# Substitutions in a nanobody designed against thioredoxin domain-containing protein 9

The target is thioredoxin domain-containing protein 9.

Target sequence: MLQLKDQLQQLNDHQLKGYGTYCEIKKEKDLLDLTVKERNVIVHFFKADFKLCKLMDSHLEALAEKHFGTKFAKVSVEVAKFCVGKFGIKVLPAILVFIDAKYKDRIIGFEELGNNENFTTEMLERRLAKSGVILLPDVQPQENKTLLGYDRRKPDEESDDEDY

Starting nanobody, numbered sequentially like the target: QVQLQESGGGLVQTGGSLRLSCKASGRTSDIYRMAWSRQAPGKQREFVASIWTAIDYPYYSGSVKGRFTVSRDNAKETVYLQMNDLKPEDSAVYYCAALVVPPDSPGGSSAVYWGRGTQVTVSS

Predicted complex (target, then binder):
């Protein structure tokens, strides 16, 4: 009774907040609100008339329907000028990942997705799961890049981040 | 690579006001958000307020909304917390935090830098 009731309440609360859908954000302030107020957030930065951004939209829409614990949204780079400048978004499509109100990861273009437009939704799904923003049973989040765990770091490439 | 210096704490009567300051130095251009948190003895650290850099759009916890105001002076790299109508339950060490965009390198993620804190004590 209690566990099932709690699960149903959580699902209902997520549906009221628009989880399970993939929506365009029309004002940058709403984007900033989203990244602060929700625990797991994926934001696709796009430009109108970019065919490859529309391709990314199709994959993200499918993933949003599957991953109810994560908020999926898109925003035009013409709307999100502060974020584009501050986060150095120079190549599209760009996906930024926020977890616990903290910028945690990014996917720029298709380089990590087989470096071509023919990647599958599953490839994108597995790449996102590495950040921890979505959960898959057979994918472990990448956490071994902390300073304490970064002893495997190559000498010519340094990271100042606390965790991966 | 970011250092934070809080100031403005002290002892004040219930109903009084204080203004905290947090000056950031170092690689401040990479800061995308500044925040205030507080910790009372025996309690977990609690979010108080935050503000995005270069956009005057603040956020507040429910316990301080309407009484506290966070603001930024971009030229001074300083964030402020104006605390009005103070109550004994506001007594805590107040910490400034800076959320920093990761370096443009593989595997980078954001970091959080904390100040040393400033004590606020509200007497009855």
């Amino acid at each position: 009774m209690l566990q099932l009731k709690d699960q149903l309440q959580q699902l209902n609360d997520h549906q009221l907040k628009g989880y399970g859908t993939y929506c365009e954000i029309k004002k940058e302030k709403d984007l900033l609100d989203l990244t602060v107020k929700e625990r797991n957030v994926i934001v696709h930065f796009f430009k109108a008339d970019f065919k490859l951004c529309k391709l990314m939209d199709s994959h993200l829409e499918a993933l949003a329907e599957k991953h109810f614990g994560t908020k999926f949204a898109k925003v035009s780079v013409e709307v999100a000028k502060f974020c584009v400048g501050k986060f150095g978004i120079k190549v599209l499509p760009a996906i930024l990942v926020f977890i616990d109100a903290k910028y945690k990861d990014r996917i720029i273009g298709f380089e990590e997705l087989g470096n071509n437009e023919n990647f599958t939704t599953e490839m994108l799904e597995r790449r996102l799961a590495k950040s921890g923003v979505i959960l898959l049973p057979d994918v472990q989040p990448q956490e071994n890049k902390t300073l304490l765990g970064y002893d495997r770091r190559k000498p010519d490439e340094e990271s100042d981040d606390e965790d991966y | 690579q970011v250092q934070l210096q809080e100031s403005g704490g002290g002892l004040v009567q219930t109903g009084g006001s204080l203004r905290l300051s947090c000056k950031a130095s170092g690689r401040t251009s990479d800061i995308y958000r500044m925040a205030w948190s507080r910790q009372a003895p025996g309690k977990q650290r609690e979010f108080v307020a935050s503000i995005w850099t270069a956009i005057d759009y603040p956020y507040y916890s429910g316990s301080v909304k309407g009484r506290f105001t966070v603001s930024r002076d971009n030229a001074k790299e300083t964030v402020y917390l104006q605390m009005n109508d103070l109550k004994p339950e506001d007594s805590a060490v107040y910490y400034c935090a800076a959320l920093v965009v990761p370096p443009d390198s593989p595997g980078g993620s954001s970091a959080v830098y904390w100040g040393r804190g400033t004590q606020v004590t509200v007497s009855s």

All structures and binding outcomes here are computed, not measured.

Step 1. What G107R does to predicted binding is weaken it. G107, in the binder's CDR3, has no stable contact with the target, whereas the arginine lies against target R106 and forms a salt bridge with target E112. The binder also repositions, so that its W52 gains contact with target F87 and its Y59 loses target K37. The new charge pair evidently brings no net benefit in this arrangement. The starting design remains the template, the best design so far and the basis for the next substitution.

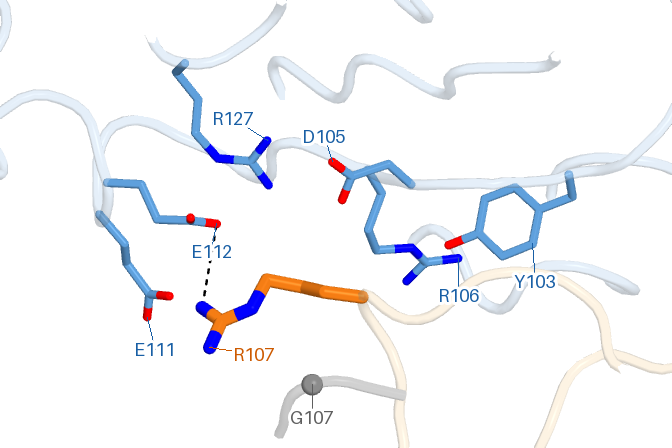
G107R near target R106 and E112, with the old side chain in gray, the new one in orange and target residues in blue. Throughout, dashed lines are the polar contacts of just the one model drawn; some don't hold up in repeat predictions, and the text doesn't count them.

Step 2. Within the binder, the R33D change greatly decreases predicted affinity for the target. R33, in CDR1, rests against target V36 and hydrogen-bonds to the backbone of target A101. With aspartate, the complex can no longer be modelled reliably, plausibly because this short, acidic side chain has neither arginine's reach nor its hydrogen-bond donors. R33 stays.

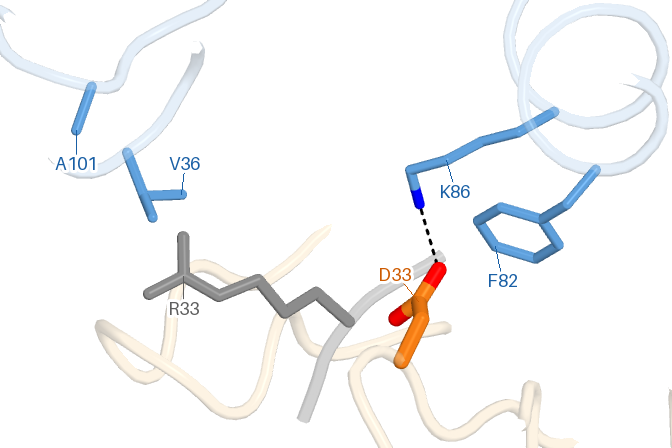
R33D with target V36, F82, K86 and A101.

Step 3. With I31W, predicted binding comes out much weaker than for the template, and no dependable binding arrangement emerges. Binder I31, in CDR1, hydrogen-bonds to target K86 through its backbone, which tryptophan could also do, so the contacts do not explain the loss. The bulky ring may disturb the loop. I31 is retained.

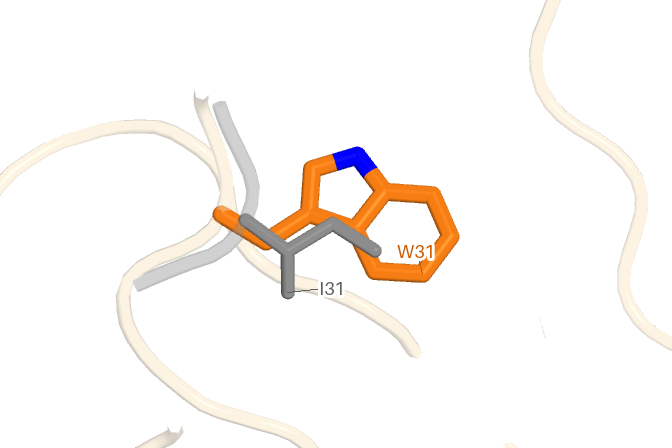
I31W overlaid on the template's pose, with no target residue near enough to show.

Step 4. What R33E does to modelled binding is weaken it sharply. Again the binder has no well-defined placement. Glutamate is longer than aspartate, but it is still negative and cannot replace arginine as a donor to the backbone of target A101. Extra length alone appears insufficient, and the template is unchanged.

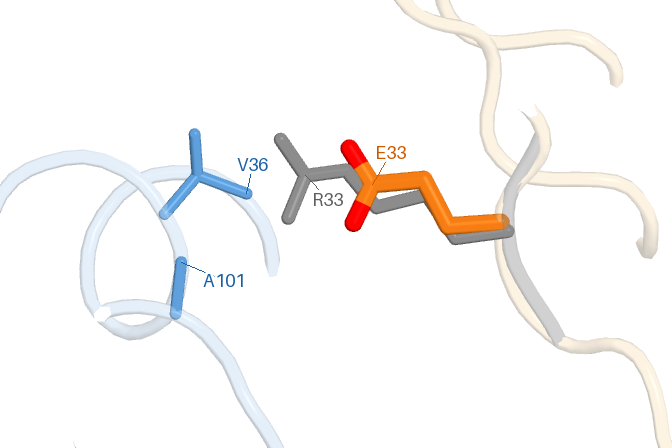
R33E overlaid on the template's pose, beside target V36 and A101.

Step 5. Within the binder, the G107E change increases predicted affinity. Neither glycine nor glutamate holds a lasting contact with the target, so no direct interaction accounts for the gain. The binder shifts, and an effect on the shape of CDR3 is one possibility. The G107E variant becomes the template.

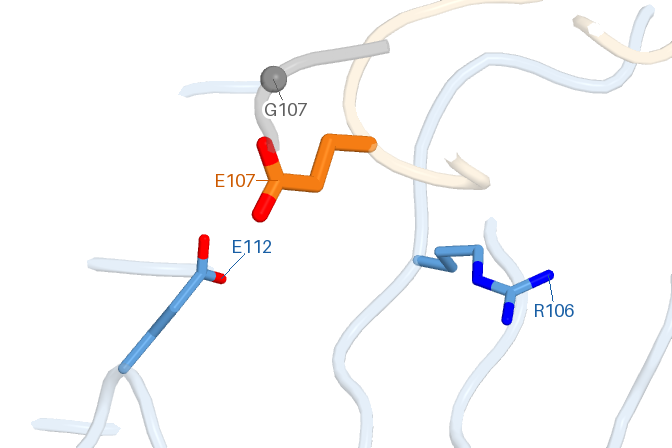
G107E near target R106 and E112.

Step 6. With G108P, computed binding comes out far weaker than for the template. The glycine in CDR3 has no persistent partner, while proline lies against target Y103, D105 and R106 in a shifted complex. Added contact is therefore no guarantee of improvement. Proline restricts the backbone and may hold the loop in a shape that suits this template poorly. The variant is set aside.

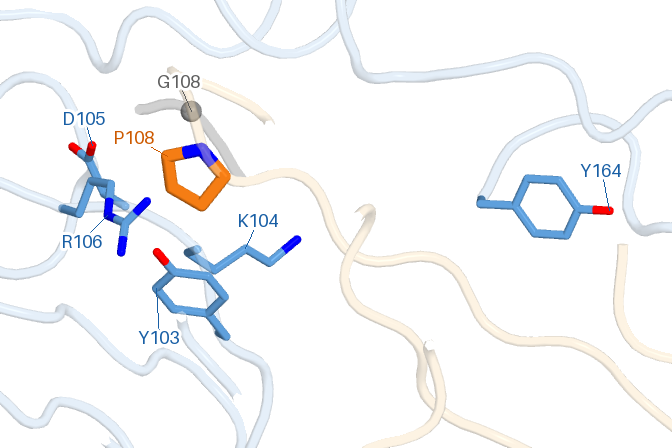
G108P with target Y103, K104, D105 and R106.

Step 7. What I55G/G108P/V112D does to predicted binding is strengthen it. In CDR2, glycine gives up the contact that I55 makes with target F82. In CDR3, P108 now rests on target D105, and D112 keeps the valine's contact with target K102 while adding a salt bridge, as suits an acid beside a lysine. The binder moves, and its Y57 loses both packing and a hydrogen bond with target D33. No single substitution can take the credit, although comparison with step 6 suggests that the effect of proline depends on its surroundings. All three enter the template.

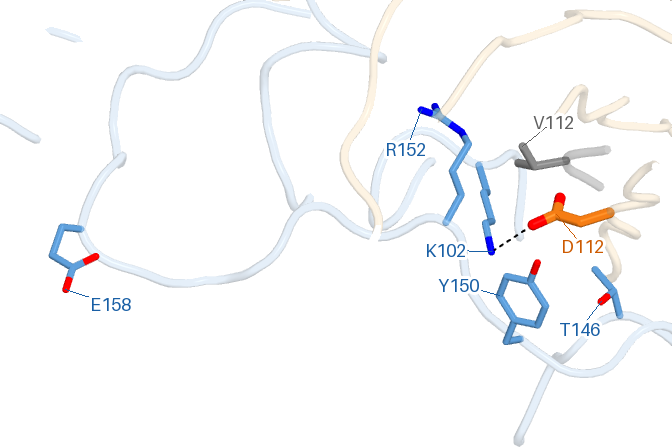
V112D with target K102, R152 and E158.

Step 8. Within the binder, the S110A change leaves predicted affinity essentially unaltered. In the template, this CDR3 serine only grazes target K102, Y103, N144 and T146. With alanine, the binder shifts and forms a hydrogen bond between its backbone and that of target Y103. The serine hydroxyl seems dispensable, but removing it offers no clear advantage, so S110 stays.

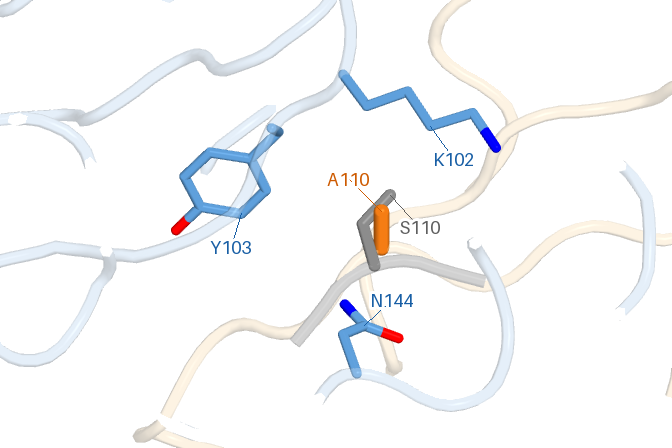
S110A with target K102, Y103 and N144.

Step 9. With E107R, modelled binding comes out stronger than for the template. The glutamate has no regular partner, whereas arginine, after a shift of the binder, forms a salt bridge with target D105 despite lying near the positive target R127. The same residue is unfavorable in step 1, where it pairs with target E112. The substitutions from step 7 may position it to better effect. R107 joins the template.

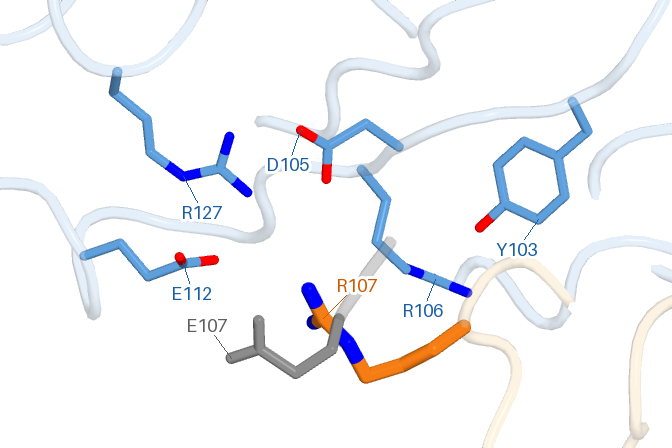
E107R with target D105, R106, E112 and R127.

Step 10. What Y59H does to predicted binding is leave it about as is. Y59, in CDR2, hydrogen-bonds to both the side chain and the backbone of target D33 and packs against target D33, V36 and K37. In a shifted complex, histidine preserves a hydrogen bond to D33 and the contact with V36, which suggests that a smaller polar ring does enough here. The template keeps Y59.

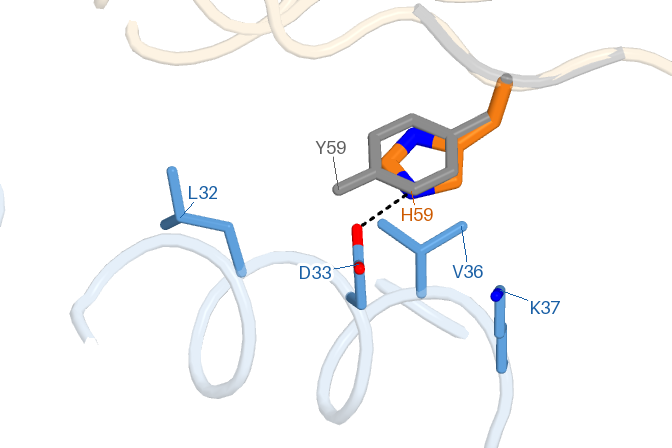
Y59H with target D33, V36 and K37.

Step 11. Within the binder, the S29T/Y57G/Y59D change greatly decreases expected affinity, leaving no credible model of the complex. In the template, the backbone of S29 in CDR1 hydrogen-bonds to target K86, Y57 in CDR2 covers target K29 and L32, and Y59 engages target D33, V36 and K37. Removing both rings and placing an acid near target D33 could well be costly, but the three effects cannot be separated. None is carried forward.

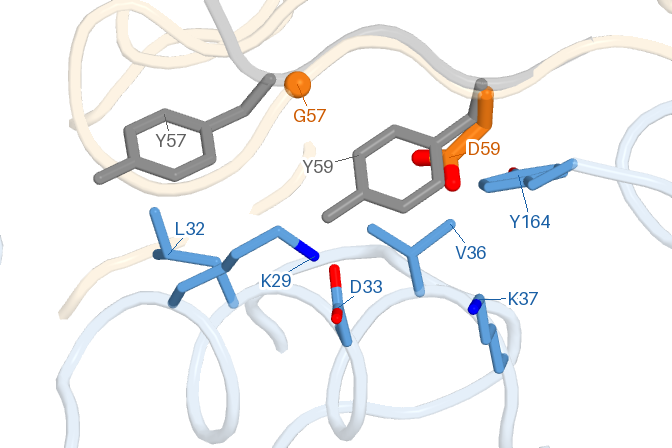
Y57G and Y59D overlaid on the template's pose, beside target K29, L32, D33, V36 and K37.

Step 12. With R33T, predicted binding comes out far weaker than for the template, and the binder's position becomes uncertain. R33 by now touches target Y164 as well as V36 and still bonds to the backbone of target A101. Threonine is neutral, so added negative charge cannot be the common explanation at this position. All three replacements more likely suffer from losing arginine's long, positive, hydrogen-donating side chain. R33 remains.

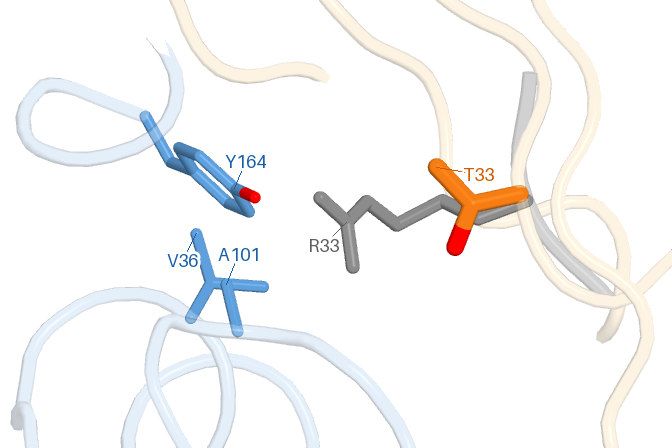
R33T overlaid on the template's pose, beside target V36, A101 and Y164.

Step 13. What D112Q does to computed binding is leave it much the same. Binder D112 forms a salt bridge with target K102 but also sits near the negative target D161. Glutamine, in a shifted complex, merely brushes target K102 and Y164. Losing an attraction and a repulsion together may roughly cancel out. D112 is kept.

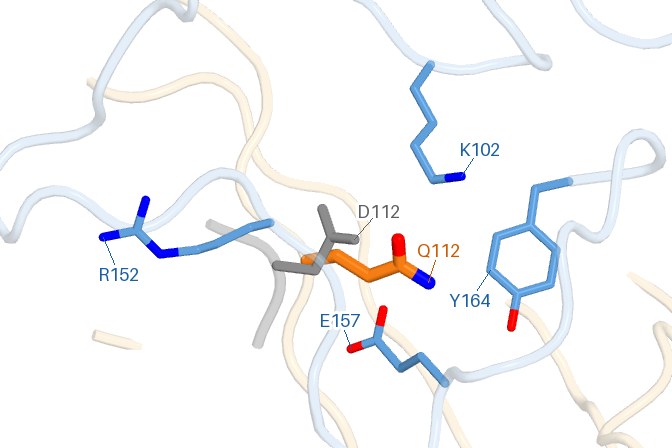
D112Q with target K102, R152, E157 and Y164.

Step 14. Within the binder, the Y113F change does not appreciably alter predicted affinity. The binder shifts, but neither ring at this CDR3 position engages the target consistently, so the hydroxyl probably contributes little. The template retains Y113.

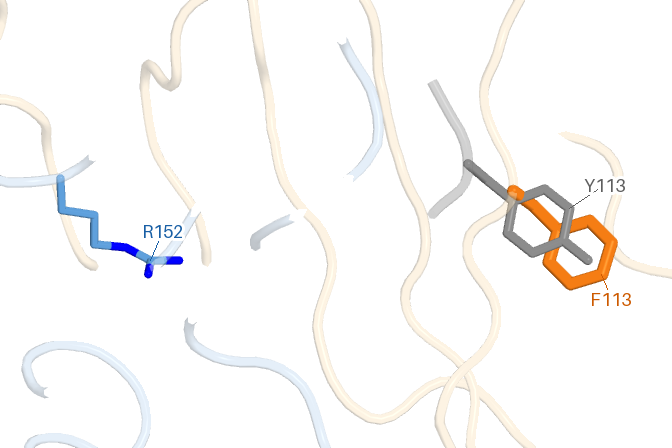
Y113F near target R152.

Step 15. With V101L, predicted binding comes out weaker than for the template. Both side chains pack from CDR3 against target K86, F87 and Y103. As the binder moves, its R33 gains packing on target A101 and its R107 a salt bridge with target E112. These contacts do not explain the decline, though the larger leucine may fit less well than valine. V101 stays.

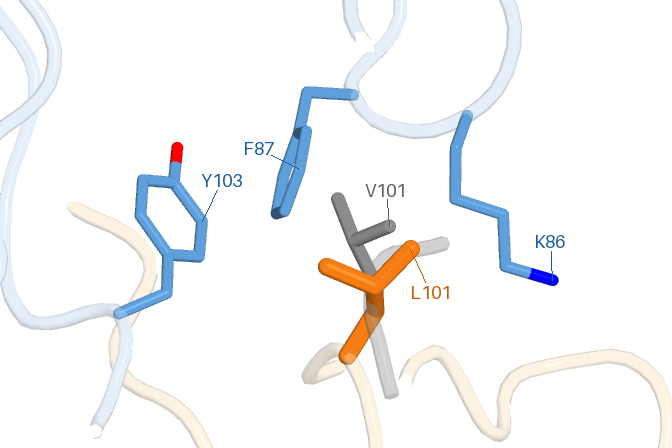
V101L with target K86, F87 and Y103.

Step 16. What W52M does to modelled binding is weaken it greatly. W52, in CDR2, spans a hydrophobic patch formed by target L32, V36, F82 and F87. Methionine reaches only L32 and F82, and in the shifted complex binder Y59 loses target K37. A narrow, flexible chain apparently cannot stand in for the broad indole ring. W52 is retained.

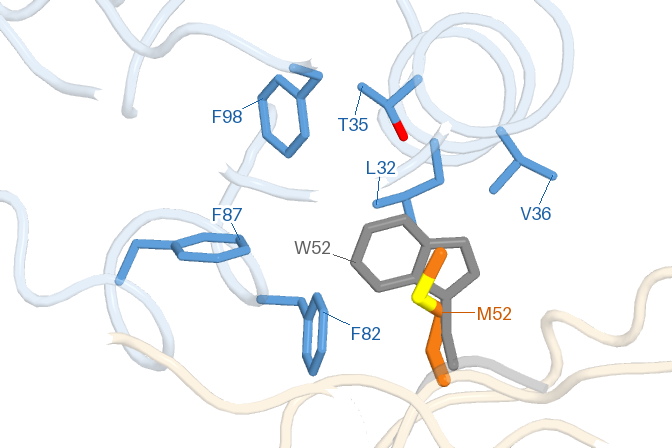
W52M with target L32, V36, F82 and F87.

The best design overall is the template from step 9, carrying I55G/G107R/G108P/V112D. It is predicted to bind far more strongly than the starting nanobody, and its interface is modelled with confidence.

Final sequence: QVQLQESGGGLVQTGGSLRLSCKASGRTSDIYRMAWSRQAPGKQREFVASIWTAGDYPYYSGSVKGRFTVSRDNAKETVYLQMNDLKPEDSAVYYCAALVVPPDSPRPSSADYWGRGTQVTVSS

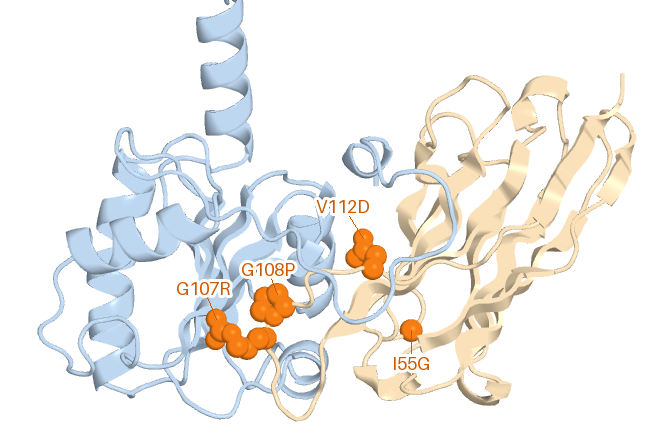
The final complex, with the target in pale blue, the binder in pale orange and side chains that differ from the start as orange spheres.

The predictions favor a binder with a broad aromatic ring at position 52, covering target L32, V36, F82 and F87, and an arginine at 33, reaching the backbone of target A101. They also favor compact valine at binder position 101, beside binder Y32 on target K86, F87 and Y103. At binder position 59, either tyrosine or histidine can supply a polar ring for target D33 and V36.

Along the target strand from K102 to R106, the preferences depend on context. Binder R107 and P108, both contacting target D105, belong to the best design, although each lowers predicted affinity in an earlier template. Binder position 112 accepts aspartate or glutamine near target K102, and positions 110 and 113 tolerate conservative changes. The predictions disfavor short or acidic residues at binder position 33, tryptophan at 31, leucine at 101, methionine at 52 and the combination S29T/Y57G/Y59D.